The starting design is a nanobody that lies against the strands and adjoining loops of a histone acetyltransferase Rv0428c-like SH3 domain-containing protein from Microbacteriaceae. All structures and binding effects described here are computed and await experimental testing.

Target sequence: MSSAAAAAARFVTEAAIGTRVVVRRTIEGGVTDAVGYLRACGPVDCVVETKRGLVTIVLAEIVAAKEVPPPPAPRAPRHPFAD

Starting nanobody: QVQLQESGGGLVQPGSSLRLSCAASGFTFSSHHMHWVRQAPGKGPEWVSIIDYARGRPNYATSVKGRFSISRDNPSKTLYLQMNSLRPEDSAVYYCARAVPGKRVIDNNNIPEAYRGQGTQVTVSS

Predicted starting complex, target first:
């Protein structure tokens, strides 16, 4: 695991549940992003609630991750969930 | 082989409580995040709650937060959902489901059979 990928996995494992995140992971043919709320995390995988539903992400496949701000206010309802 | 079996559903009046159980076998229960999902007749499936396997931290859909409580007992390989202050809109078949790496628990408006049990019916009716 590269040092950047190791830092991304550490960020995800240390983030508070409910943090809004972007998690970039490898897939066949490239990379994909999951944007949403961190709902679970264990030593080897985490779960992010995206607009398309809850996806389980293997930490070893993560190449980048960070906290992101909430969606822009007034054009859409704020996210209904709270931690 | 993976097996999940939900139980504890029933017909109750609004404001009542129920406790659902889910017995798991055929996989390492203590290393999987676990979900509750539900599906009402004629509606798409709805995610209800998740509990992580590392620290047992729960999370809930807004529709049930403050009324439902998810828990797990790793030695007995059992997942629970305590449902309080039940409302008619909580009526559904409730499924427990394991988090599958790389997959969505609800995929293409469906709860894949490989991830869940057969379900237990909860009916809240006056």
């Amino acid at each position: 695991m590269s040092s950047a990928a190791a830092a991304a996995a550490r960020f995800v494992t240390e983030a508070a549940i409910g943090t809004r995140v972007v998690v970039r992971r490898t897939i066949e043919g490239g990379v994909t992003d999951a944007v949403g709320y961190l709902r679970a995390c264990g030593p080897v995988d985490c779960v992010v609630e995206t607009k398309r539903g809850l996806v389980t992400i293997v930490l070893a496949e993560i190449v980048a991750a960070k906290e992101v701000p909430p969606p822009p206010a007034p054009r859409a309802p704020r996210h209904p969930f709270a931690d | 082989q993976v097996q999940l079996q939900e139980s504890g559903g029933g017909l109750v009046q609004p404001g009542s409580s129920l406790r659902l159980s889910c017995a798991a076998s055929g996989f390492t229960f203590s290393s999987h995040h676990m979900h509750w999902v539900r599906q009402a007749p004629g509606k798409g499936p709805e995610w209800v709650s998740i509990i992580d396997y590392a620290r047992g931290r729960p999370n809930y859909a807004t529709s049930v937060k403050g009324r439902f409580s998810i828990s797990r007992d790793n030695p007995s390989k059992t997942l629970y959902l305590q449902m309080n202050s039940l409302r008619p809109e909580d009526s559904a078949v409730y499924y427990c489901a394991r988090a599958v790496p790389g997959k969505r628990v609800i995929d293409n408006n469906n709860i894949p059979e490989a991830y869940r049990g057969q379900g237990t019916q909860v009916t809240v009716s006056s």

Numbering is sequential along each chain and follows no antibody scheme. In CDR3, binder G102, K103 and V105 pair with the target backbone at L54 and T56, while binder R104 lies beside target R52. In CDR1, H33 rests on target A40, C41 and V47, and binder H35 meets target L54. CDR2 covers the target stretch from R39 to V47. This design is the first reference, meaning the best design so far, from which each mutant is made and against which it is compared.

## Mutant 1: P101S

With P101S in CDR3, the modelled interaction gets weaker. Both residues only graze target D45, T56 and V58, but binder N59 loses its hydrogen bond to the target R39 backbone. Proline may serve mainly to restrain the loop.

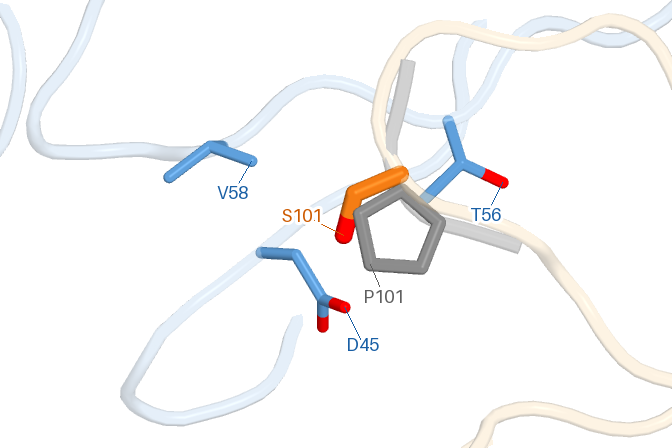
P101S near target D45, T56 and V58, with the old side chain gray, the new one orange and target residues blue. These views use one predicted model apiece and draw its polar contacts as dashes; the text follows the consensus of the predictions, so the two can differ.

## Mutant 2: H33N

H33N is computed to be highly unfavorable. Histidine covers target A40, C41 and V47 and hydrogen-bonds to D45, whereas the mutant cannot be placed reliably. Asparagine can also form hydrogen bonds, so the missing ring is the likelier cause.

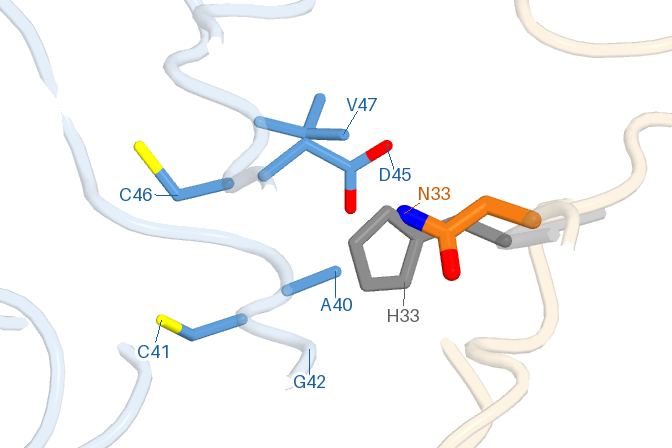
H33N with target A40, C41, D45 and V47.

## Mutant 3: P101G

The modelled interface deteriorates sharply with P101G, and no dependable binding mode emerges. Since proline makes so little target contact, this result and that of serine suggest that loop stiffness matters here.

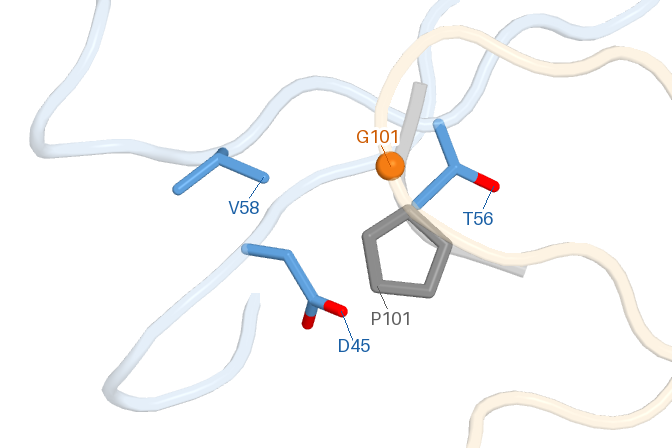
P101G beside target D45, T56 and V58.

## Mutant 4: I106Q

I106Q in CDR3 is predicted to be harmless but brings no gain. Isoleucine has no persistent target contact, and glutamine only brushes target R52, G53 and L54. The reference keeps isoleucine.

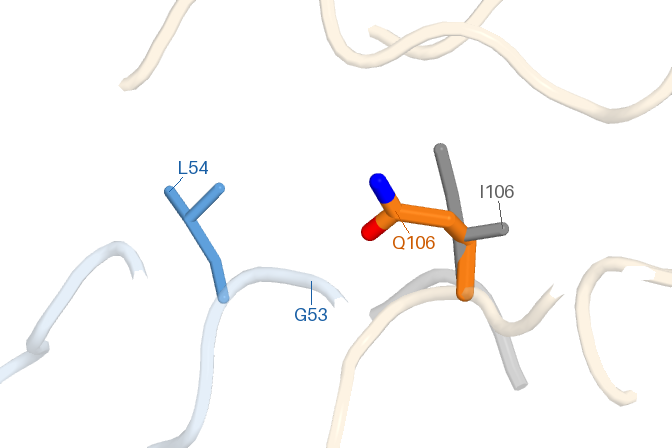
I106Q near target G53 and L54.

## Mutant 5: A99E

The A99E mutant is far less likely to bind, by the model. This CDR3 alanine sits against target T56, and glutamate yields no trustworthy complex. The site probably lacks room for a long, charged side chain.

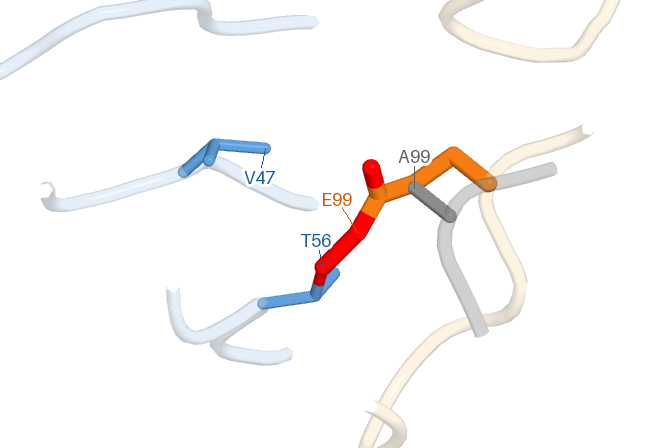
A99E with target V47 and T56.

## Mutant 6: I50Y

I50Y in CDR2 is predicted to be very harmful. Isoleucine fits against target R39, A40 and V47. A bulky tyrosine may crowd this patch, although the mutant's placement is too uncertain to show it.

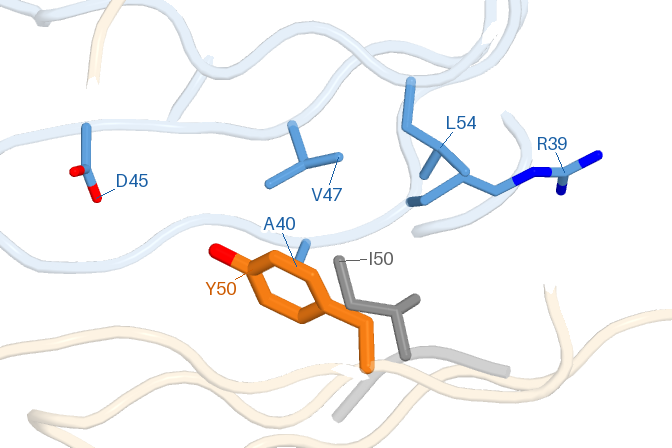
I50Y among target R39, A40, V47 and L54.

## Mutant 7: G102T

G102T is computed to be unfavorable. Glycine pairs with the backbone of target T56, whereas threonine bonds through its backbone to target R25 as the nanobody shifts. Binder K103 and R104 also lose hydrogen bonds, despite new contacts with target T56, V58 and E61. A branched side chain seems to disturb the pairing of CDR3 with the strand.

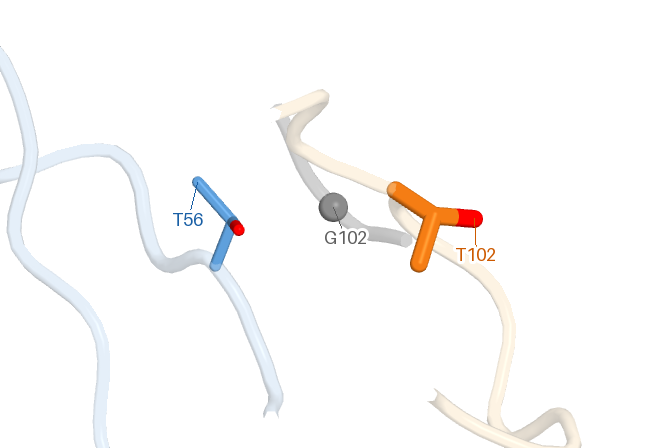
G102T next to target T56.

## Mutant 8: R104D

The modelled interaction gets weaker with R104D. Arginine sits close to the like charge of target R52, but it also leans on that residue and hydrogen-bonds to target T50 and the G53 backbone. Aspartate retains only the contacts with target L54 and V55, so reversing the charge apparently cannot make up for the shorter reach.

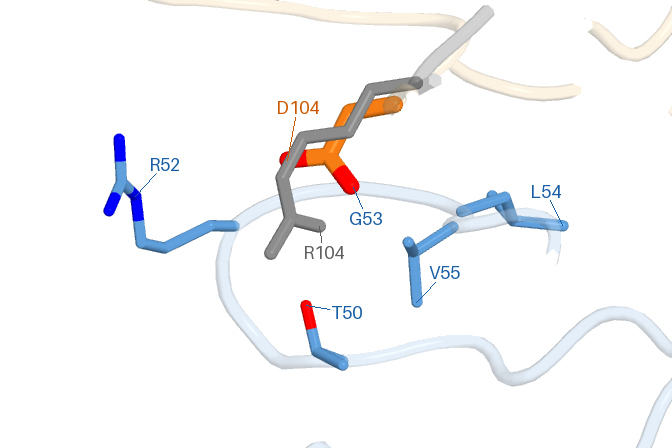
R104D with target T50, R52, G53, L54 and V55.

## Mutant 9: Y53N

Y53N in CDR2 leaves the modelled interaction about the same and is not retained. Tyrosine lies on target G42 and P43 and hydrogen-bonds to D45 and the V44 backbone, while asparagine merely skims G42 and P43. A new hydrogen bond from binder N59 to target R39 may offset the loss.

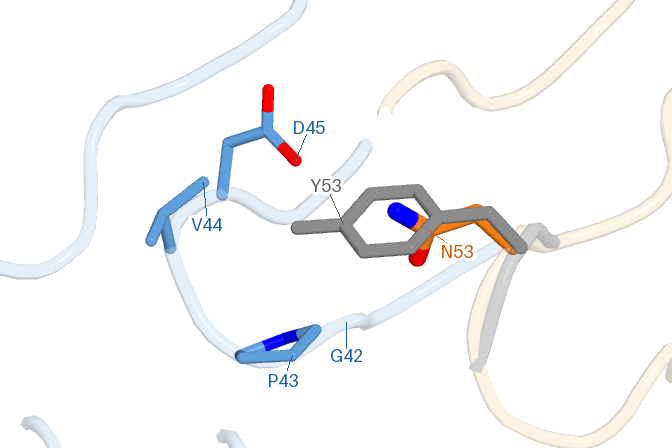
Y53N beside target G42, P43, V44 and D45.

## Mutant 10: V105D

V105D is computed to be neutral, and valine stays. Aspartate preserves the backbone pairing with target L54 and adds a hydrogen bond to target T56. Elsewhere, binder W47 gains contact with target R39 and E49 as binder N59 lets go of R39, so gains and losses may cancel.

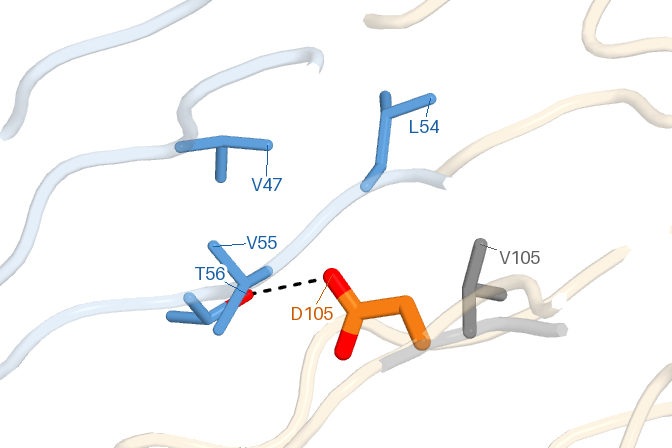
V105D with target V47, L54, V55 and T56.

## Mutant 11: A54D

A54D in CDR2 makes the modelled interaction much weaker. Alanine lies at the edge of contact with target C41, G42 and P43, and the mutant has no well-defined placement. Aspartate may be too large, or too poorly solvated, so near this target turn.

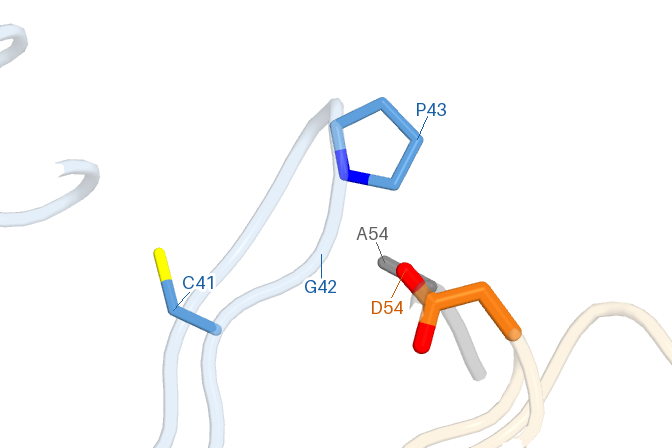
A54D near target C41, G42 and P43.

## Mutant 12: R104Y

With R104Y the modelled interface improves, and this mutant becomes the reference. Tyrosine gives up arginine's hydrogen bonds to target T50 and G53 and lies along target R52, G53, L54 and V55. It plausibly relieves charge repulsion while supplying the broad surface that aspartate lacks.

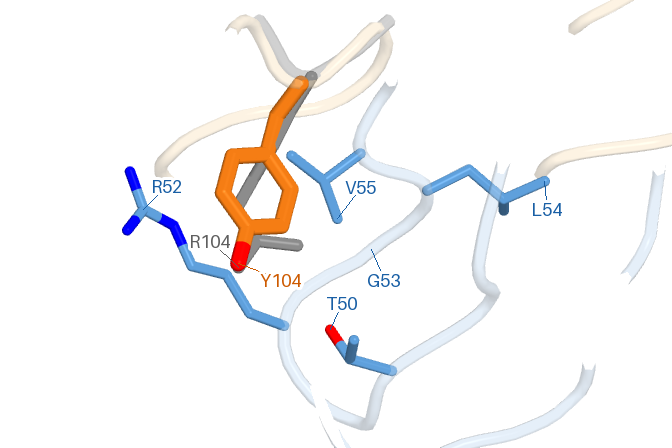
R104Y with target T50, R52, G53, L54 and V55.

## Mutant 13: H33F

H33F is predicted to be helpful and joins R104Y in the reference. Phenylalanine forfeits the hydrogen bonds to target D45, but keeps contact with A40, C41 and V47 and spreads onto G42, D45 and C46. Binder I106 also gains backbone pairing with target L54, though some contacts elsewhere lapse. Coverage by a ring appears to matter more here than polarity.

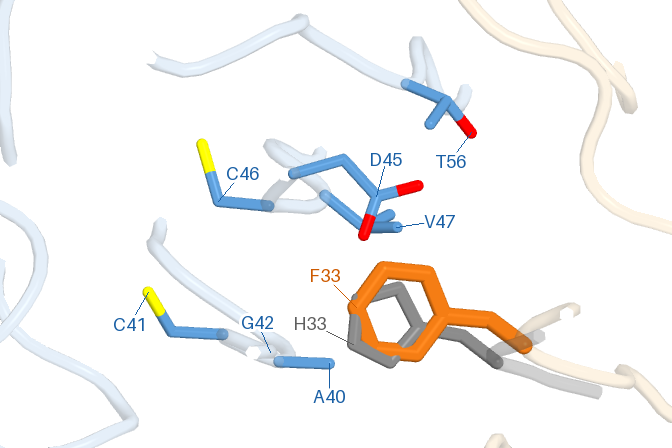
H33F among target A40, C41, G42, D45, C46 and V47.

## Mutant 14: Y53H

The Y53H mutant is less likely to bind, by the model. Histidine keeps a hydrogen bond to target D45 but loses tyrosine's snug fit against P43 and D45, and binder A54 also leaves target P43. Since asparagine is tolerated in the starting design, the value of tyrosine may depend on its surroundings, which now include binder F33.

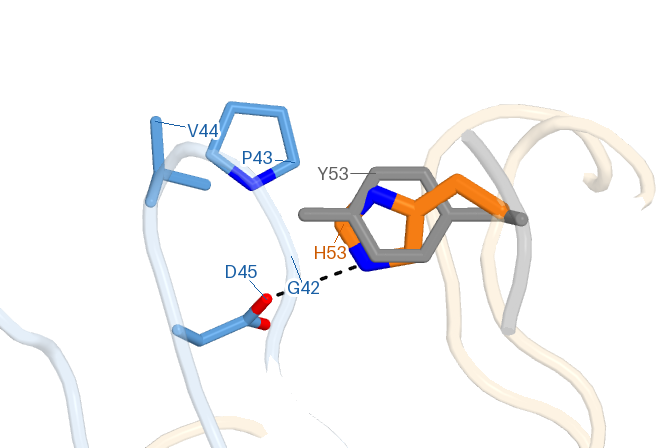
Y53H beside target G42, P43, V44 and D45.

## Mutant 15: Y104P

Y104P is computed to be strongly unfavorable. Tyrosine's broad contact from target R52 to V55 shrinks to a light touch on L54 and V55. Binder K103 and I106 lose their backbone bonds to target T56 and L54, respectively, suggesting that proline also distorts the paired segment.

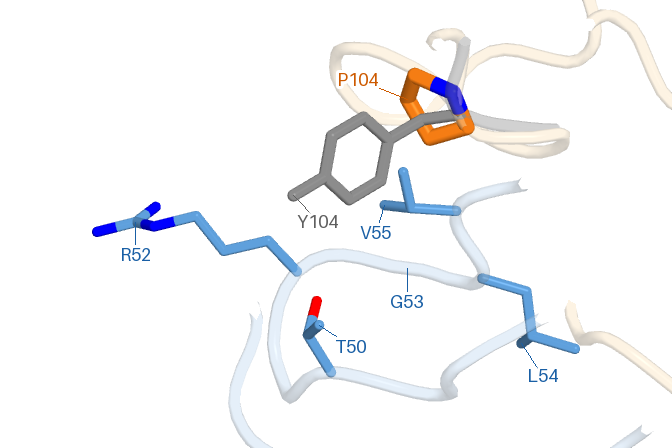
Y104P with target R52, G53, L54 and V55.

## Mutant 16: H35I

The modelled interaction gets stronger with H35I, which is carried forward. Both side chains touch target L54, and the nonpolar isoleucine may suit that leucine better. Binder W47 gains a hydrogen bond to target E49 and the binder G102 backbone bonds to target R25, while binder I50 loses contact with target R39, A40 and V47. The benefit may therefore be partly indirect.

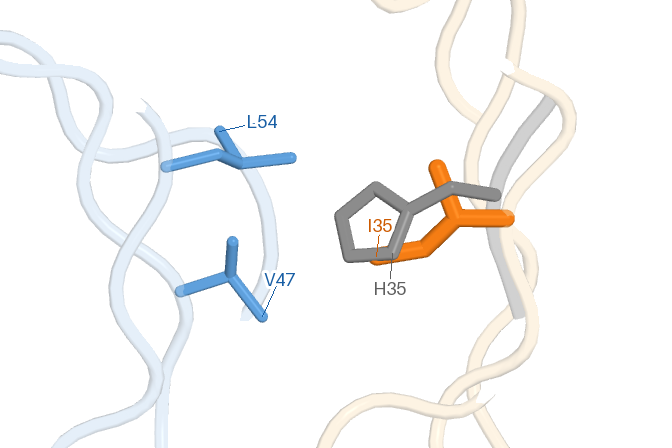
H35I near target V47 and L54.

## Mutant 17: Y53L

Y53L is predicted to be harmful. Leucine still meets target P43 but loses all of tyrosine's interactions with D45 and the V44 backbone, and binder A54 again parts from target P43. In this background, the site seems to prefer a large ring with a polar tip.

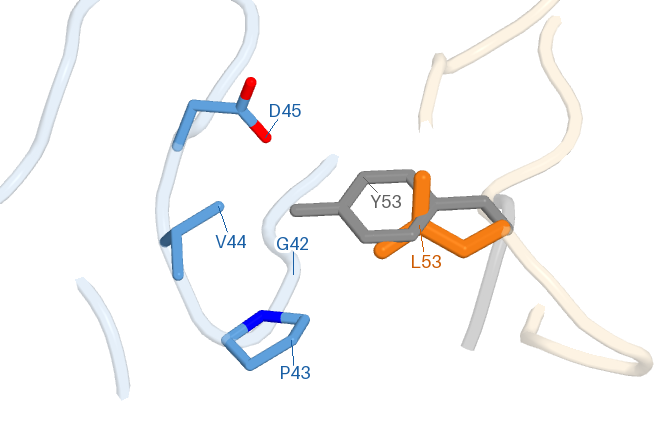
Y53L beside target G42, P43, V44 and D45.

## Mutant 18: F33P

With F33P the modelled interface deteriorates severely. Of the wide patch under phenylalanine, proline reaches only target D45, and binder V105 no longer nestles against target L54. As with asparagine, loss of the aromatic face is a likely cause.

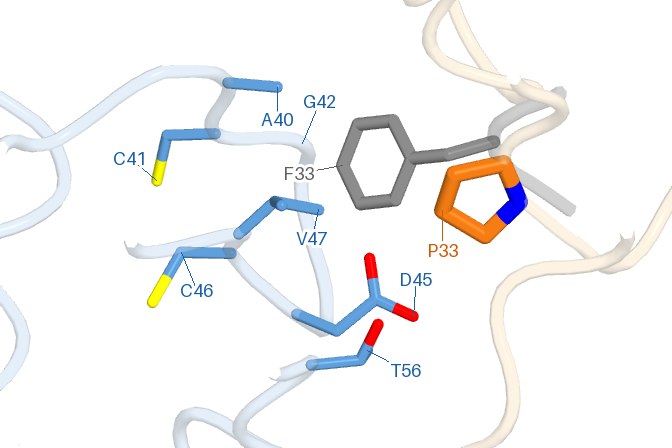
F33P among target A40, C41, G42, D45, C46 and V47.

## Final design and target preferences

The best design is H33F/H35I/R104Y. By the model, it is far more likely to bind than the starting nanobody, and its interface is predicted with confidence.

Final sequence: QVQLQESGGGLVQPGSSLRLSCAASGFTFSSHFMIWVRQAPGKGPEWVSIIDYARGRPNYATSVKGRFSISRDNPSKTLYLQMNSLRPEDSAVYYCARAVPGKYVIDNNNIPEAYRGQGTQVTVSS

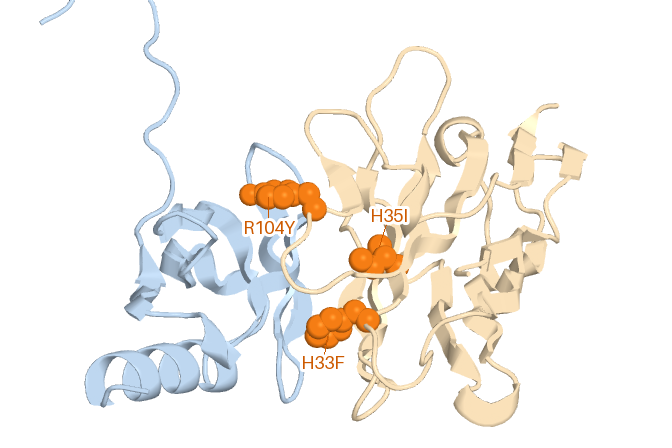
The final complex, with the target pale blue, the binder pale orange and the H33F/H35I/R104Y side chains as orange spheres.

The predictions favor a binder whose CDR3 backbone pairs with target R52, L54 and T56, here through binder G102, K103, V105, I106 and N108, with a salt bridge from binder D107 to target R52 alongside. Around this pairing they favor broad, uncharged side chains: phenylalanine at binder position 33 over the target patch around C41 and V47, isoleucine at 35 against target L54, and tyrosine at 104 along target R52 to V55. In that setting, binder Y53 is preferred against target P43 and D45, and the binder's framework W47 adds contact with target R39, E49 and L54.

Polar substitutions at binder positions 105 and 106 are tolerated in the starting design, without benefit. The predictions disfavor acidic residues at binder positions 54, 99 and 104, a bulky ring at 50, and loss of the aromatic ring at 33. They also disfavor changes likely to reshape CDR3, namely replacing P101 or G102 or placing proline at 104.